A tryptophan sat on a helix of the target, a pyridoxamine 5'-phosphate oxidase family protein from a Gammaproteobacteria bacterium, at the site addressed by a 94-residue minibinder. All structures and binding effects here were computed, not measured, and may be mistaken.

Target sequence: MNRSRNRRIRMTRDQLLSSPRLGILITQRSSGVMAGVPMGVPVWFQWDGGVLSCFASKTSAKIKRLQSDPRASLLVTNVVGEPEGWVAFDGRFEIHDEGGIQLAEQLSPLYWNLDDPAKRAELEGWKQVPHAFVRLTMRPERIREGR

Starting binder: MTEEQKKFFESLFGVVLEVAKNPKLKEEAAKKMKERSKKFVEEGQDNKEEVKKVIYELQKKSNKVLEKVGLKFIPLFMDDDGLLKVTFPILEKK

Predicted complex (target, then binder):
């Protein structure tokens, strides 16, 4: 037999999310030249106990967008060369004044190599200004999966 | 440092010196440093790590002065929709 079958042609949600991935956060734009066109940006996230969590600076544009319209989607997909799989979480984000820096500290070793002095310095700076961060949470209204 | 990096550094350090002489200015100083940094940070978007290095050097020099009046300067870097943003909080030391 000269043609092999793919040993695994898809990933389950649990397999896809078993390692850290960037999520593409999709939010609404309500003003400006591109009003009505969604904005996609990569974010760190946690999926745990049925809750999707992110953190951000209080003053970031994504927080202003979510304050104007809390509806969002977060899309996670395989990279090219992995078994195929994706998941999207649709719902509304709540913004909390507490818990943001704690999530940043929890996620940073998963997304950064903290032996890099530049990454370590950036994290240590965040920890000195913990009140500058918010926690974002969503209990999805819908979870969509492919492959 | 380049001449432009030097001018940026000196402009912000001047604000730090004002705060060292009158610590009640710390919140206005953060606003002034943000305003004065705007062009340098906007022009440095293709060289973000160099921008961060210059600002970390500013932090080192500033904190030698500010700690004498019970303050510290902590640059806060953020990626905001693909752009480097920075704020300049000046906080009381614990």

That tryptophan, Trp126, met the binder's second strand, which continued toward the target's Ser60 and Ala61. Each round was built on, and compared with, the best design so far, called the current lead.

## Round 1: E27D and Y56F

Binder Glu27, in helix 2, had no lasting target contact, while Tyr56, in helix 3, grazed the target's Ala121 and Glu122. The predicted effect of E27D with Y56F was positive, and this became the current lead.

Asp27 also stayed clear of the target, but Phe56 settled against Ala121, and binder Lys52 added packing to its salt bridge with Glu122. Dropping the hydroxyl may have suited alanine's nonpolar surface, though neither change was tested alone.

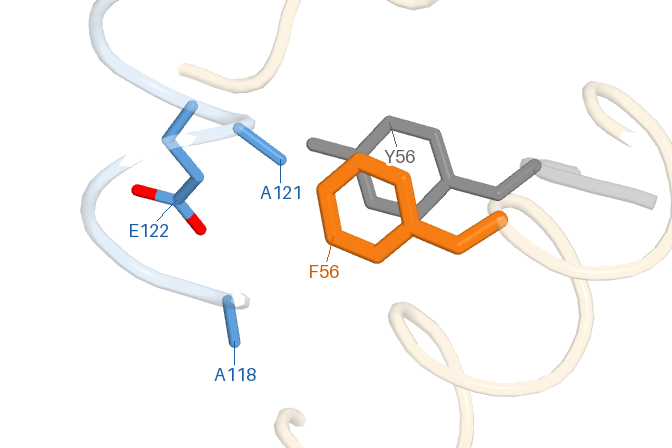
Y56F beside target Ala118, Ala121 and Glu122, with the old side chain gray, the new one orange and target residues blue. The close-ups each come from a single predicted structure, whose polar contacts are dashed; a bond that most other predictions lack is treated as absent in the text.

## Round 2: F56L and D80E

Binder Phe56 rested on target Ala121. Asp80, in strand 2, lay against target Ser60 and hydrogen-bonded to the Ala61 backbone. Together, F56L and D80E had a strongly negative predicted effect.

No reliable pose emerged, so new contacts could not be read. Removing the ring, lengthening the acid or both could have been responsible.

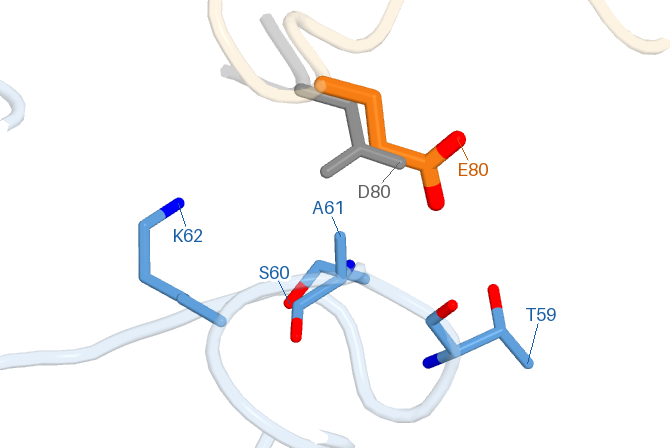
D80E near target Ser60, Ala61 and Lys62.

## Round 3: D80E

D80E alone extended the binder aspartate that touched target Ser60 and Ala61. Again the predicted effect was strongly negative.

Glu80 kept both interactions, but binder Lys52 stopped packing on Glu122. Accommodating an extra methylene may have shifted the binder, at a cost elsewhere in the interface.

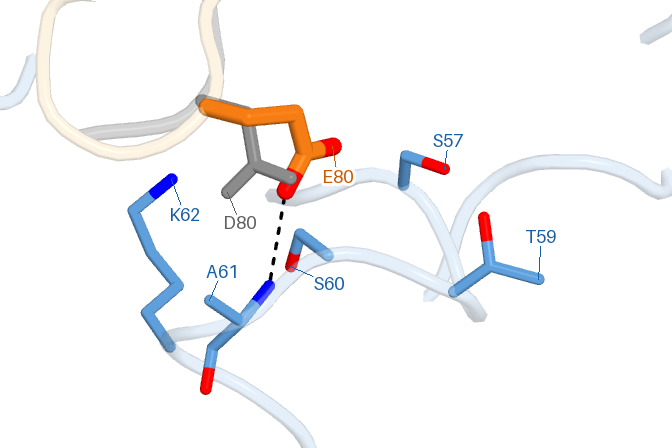
D80E with target Ser57, Ser60 and Ala61.

## Round 4: F8R and D81E

Binder Phe8, in helix 1, made no steady target contact. Loop residue Asp81 touched target Val41 and formed a salt bridge with Arg65. The prediction for F8R with D81E was sharply negative.

Glu81 retained those interactions, reached Ala61 and hydrogen-bonded to the Lys62 backbone, while Arg8 stayed off the target. These contacts did not explain the loss; replacing a hydrophobic ring with a charge might have disturbed the binder's fold.

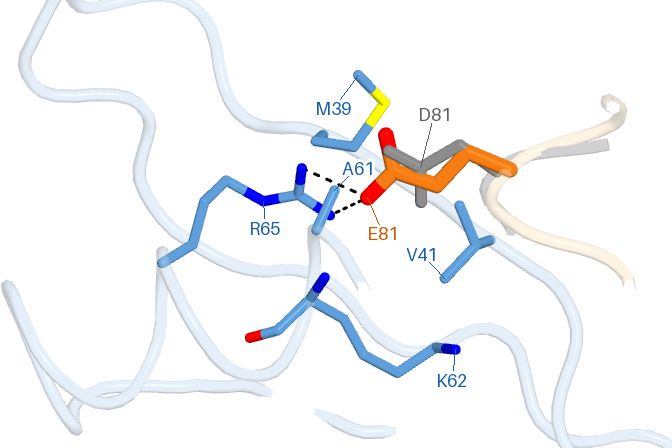
D81E among target Val41, Ala61, Lys62 and Arg65.

## Round 5: L76M and L91K

Binder Leu76, in strand 2, leaned on target Trp126, and Leu91, in strand 4, on Gln128. L76M plus L91K produced a large negative predicted effect.

Met76 spread across Gly125, Trp126, Val129 and Phe133, while Lys91 only brushed Gln128 and Val129. Binder Lys52 and Ile74 lost their packing on Glu122 and Gly125, respectively. Either change might have unseated the binder from this helix.

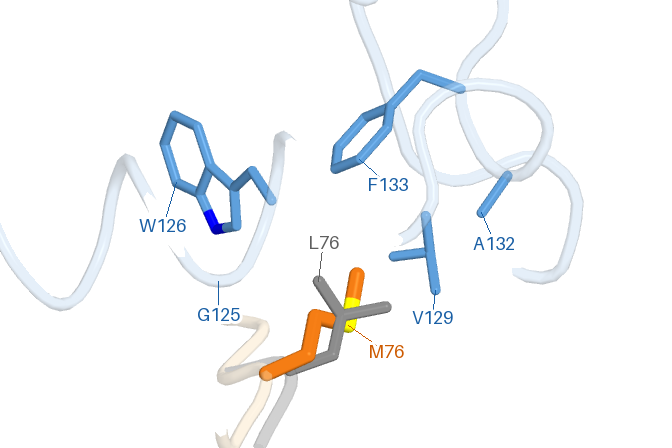
L76M facing target Gly125, Trp126, Val129 and Phe133.

## Round 6: F77H

F77H replaced a binder strand 2 residue that lay against target Glu122 and made a backbone hydrogen bond to Trp126. Its predicted effect was negative.

His77 still touched Glu122, but the hydrogen bond disappeared, as did packing of binder Leu76 on Trp126 and Asp81 on Val41. Binder Phe56 gained Pro117 and Ala118, and Asp80 packed on Ala61. The smaller, more polar ring probably let the strand slip away from the tryptophan.

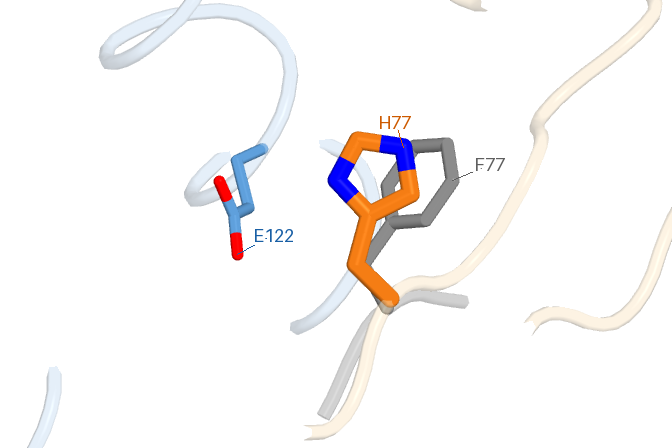
F77H next to target Glu122.

## Round 7: K52R and I74Q

Binder Lys52, in helix 3, packed and formed a salt bridge with target Glu122, close to the like-charged Lys119. Loop residue Ile74 covered target Gly125 and Gln128. K52R with I74Q came out strongly negative in the prediction.

Arg52 kept the salt bridge and avoided Lys119 but lost the packing. Gln74 touched the same residues as isoleucine. Poorer packing or a polar amide over glycine could each have contributed.

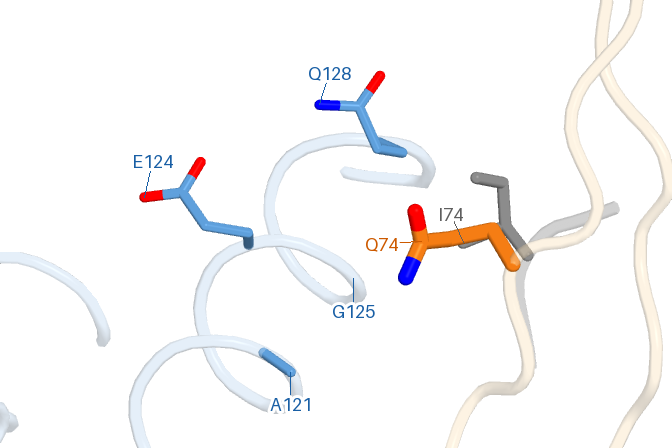
I74Q near target Gly125 and Gln128.

## Round 8: I74V

I74V trimmed a carbon from the binder side chain lying on target Gly125 and Gln128. The predicted effect was positive, making this the current lead.

Val74 had the same partners, so the contacts offered no clear explanation. A compact, nonpolar side chain may fit this stretch of helix more comfortably than isoleucine or glutamine.

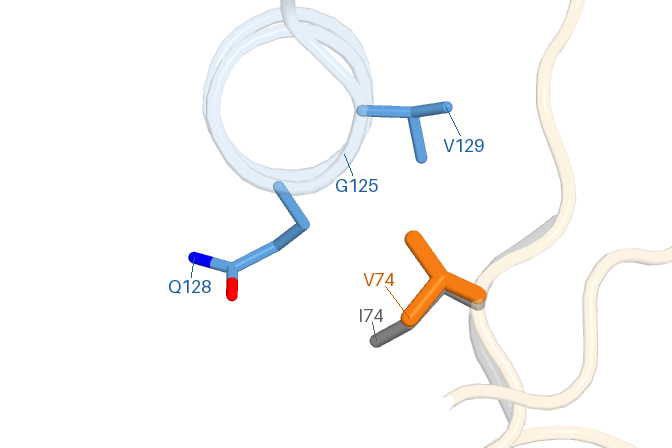
I74V against target Gly125, Gln128 and Val129.

## Round 9: T2S

T2S altered a residue near the binder's N-terminus with no persistent target contact. The predicted effect was essentially neutral, and the current lead stayed.

Ser2 was likewise away from the interface, where a methyl group presumably mattered little.

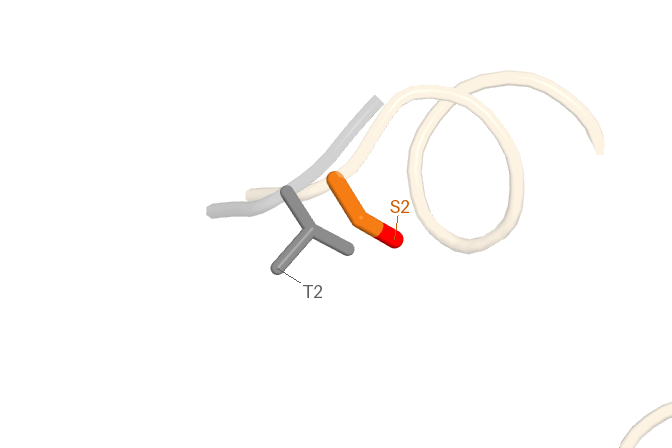
T2S, with no target residue near enough to show.

## Round 10: F56L and D81E

In the current lead, binder Phe56 covered target Ala121 and Glu122, and Asp81 paired with Arg65. Combining F56L and D81E had a heavily negative predicted effect.

Leu56 contacted Ala118 instead. Glu81 kept Arg65 and added Val41 and a hydrogen bond to the Lys62 backbone. Meanwhile, binder Lys52 no longer packed on Glu122, nor Leu76 on Gly125. Either substitution may have loosened the fit along the target helix.

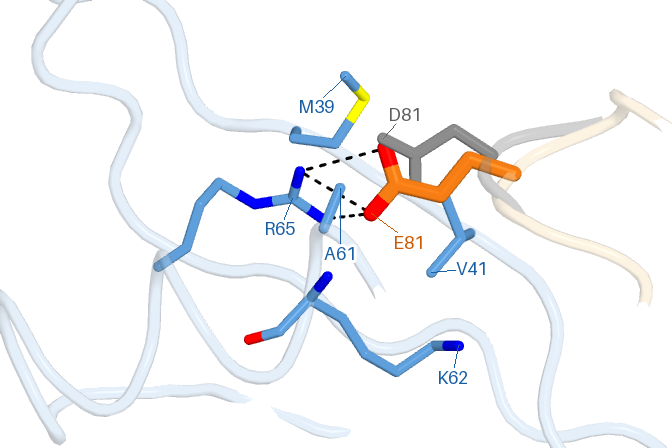
D81E beside target Val41, Lys62 and Arg65.

## Round 11: K7D and D81E

Binder Lys7, in helix 1, had no regular target partner, while Asp81 held its salt bridge to target Arg65. For K7D with D81E, the predicted effect was negative by a wide margin.

Asp7 remained off the interface, Glu81 repeated its round 10 contacts, and binder Leu91 left Gln128. With three different companion changes faring badly alongside it, the longer acid was the likely common cause, although it was never isolated.

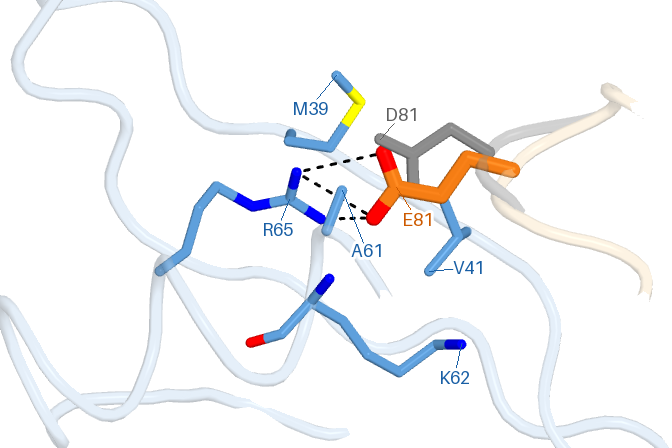
D81E with target Met39, Val41, Lys62 and Arg65.

## Round 12: K72Q and L76W

Binder Lys72, in strand 1, hydrogen-bonded to target Gln128, and Leu76 nestled against Gly125, Trp126 and Val129. K72Q and L76W together gave a negative predicted effect.

Gln72 only skimmed Gln128, while Trp76 kept leucine's partners and extended to Ser57, Ala132 and Phe133. The lost hydrogen bond may have outweighed the broader packing, or the indole may have been too bulky.

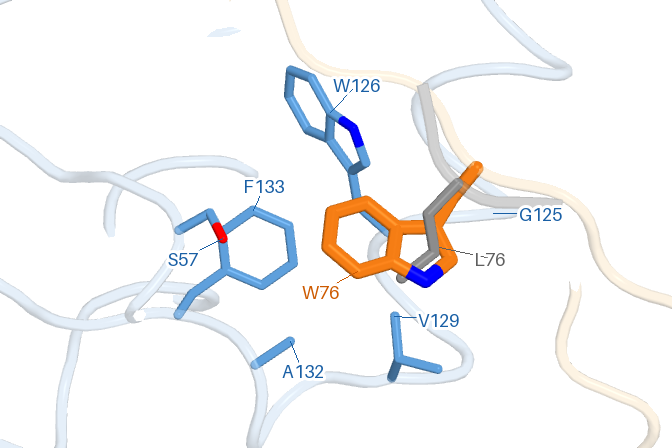
L76W among target Ser57, Trp126, Val129 and Phe133.

## Round 13: A29G and D79E

Binder Ala29, in helix 2, lacked a stable target contact, and Asp79, in strand 2, scarcely reached target Lys62. A29G with D79E made no appreciable predicted difference and was not kept.

Gly29 stayed clear, Glu79 remained marginal, and binder Asp80 gained packing on Ala61. A longer acid seemed tolerable here, perhaps because it hardly engaged the target.

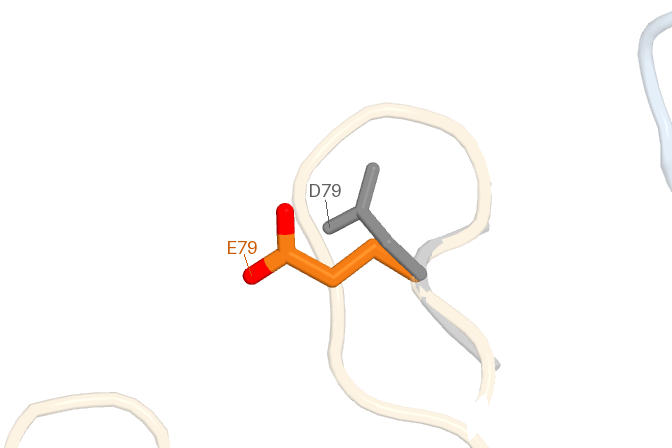
D79E, with no target residue within drawing range.

## Round 14: K52N and M78F

Binder Lys52 packed and paired with target Glu122, while Met78, in strand 2, touched Ser57 and Phe133. The predicted effect of K52N with M78F was severely negative.

The pose was too uncertain to assign contacts. Asparagine could not supply the salt bridge, and a rigid ring might not fit where methionine had, but their shares could not be separated.

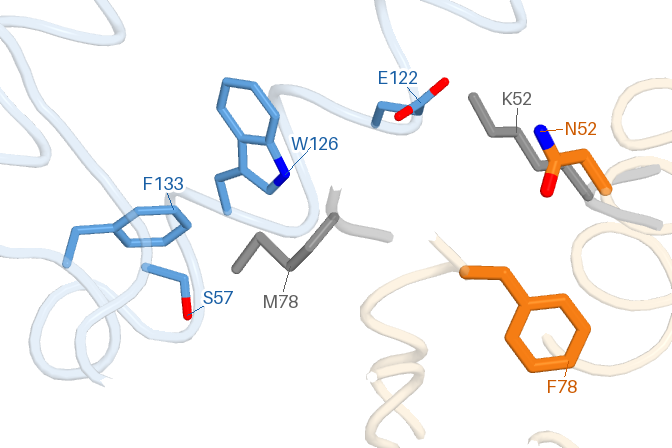
K52N and M78F laid onto the earlier design's pose, near target Ser57, Glu122, Trp126 and Phe133.

## Round 15: K52R and L76Y

Binder Lys52 again started against target Glu122, near Lys119, and Leu76 against Gly125, Trp126 and Val129. K52R plus L76Y had a large negative effect in the prediction.

Arg52 once more formed the salt bridge without packing, and Tyr76 kept Trp126 and Val129 but lost Gly125. Both plausibly fitted the helix less closely.

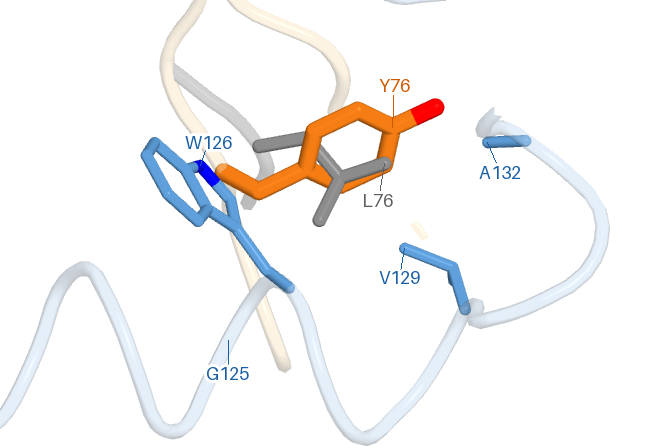
L76Y near target Gly125, Trp126 and Val129.

## What the predictions favored

The best design came from round 8 and carried E27D, Y56F and I74V. Their combined predicted effect relative to the start was strongly positive, with a confidently modelled interface.

Final binder: MTEEQKKFFESLFGVVLEVAKNPKLKDEAAKKMKERSKKFVEEGQDNKEEVKKVIFELQKKSNKVLEKVGLKFVPLFMDDDGLLKVTFPILEKK

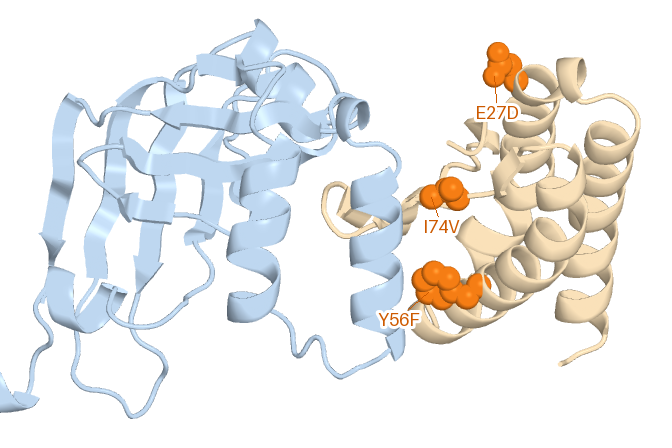
The final complex, with the target pale blue, the binder pale orange and side chains differing from the start as orange spheres.

Along the target's Trp126 helix, the predictions favored nonpolar binder side chains: Phe56 on Ala121, compact Val74 on Gly125 and Gln128, Leu76 on Trp126, and Phe77 on Glu122 with its backbone bonded to Trp126. Met78 against Ser57 and Phe133, and Leu91 against Gln128, completed that surface.

The preferred polar residues were Lys52 for target Glu122, Lys72 for Gln128, and short acids, Asp80 for the Ala61 backbone and Asp81 for Arg65.

The clearest things to avoid were glutamate at binder position 80 and histidine at 77. Paired changes also argued, less directly, against glutamate at 81, leucine at 56 and replacing Lys52 or Leu76. Longer side chains that reached more of the target did not bring better predicted binding.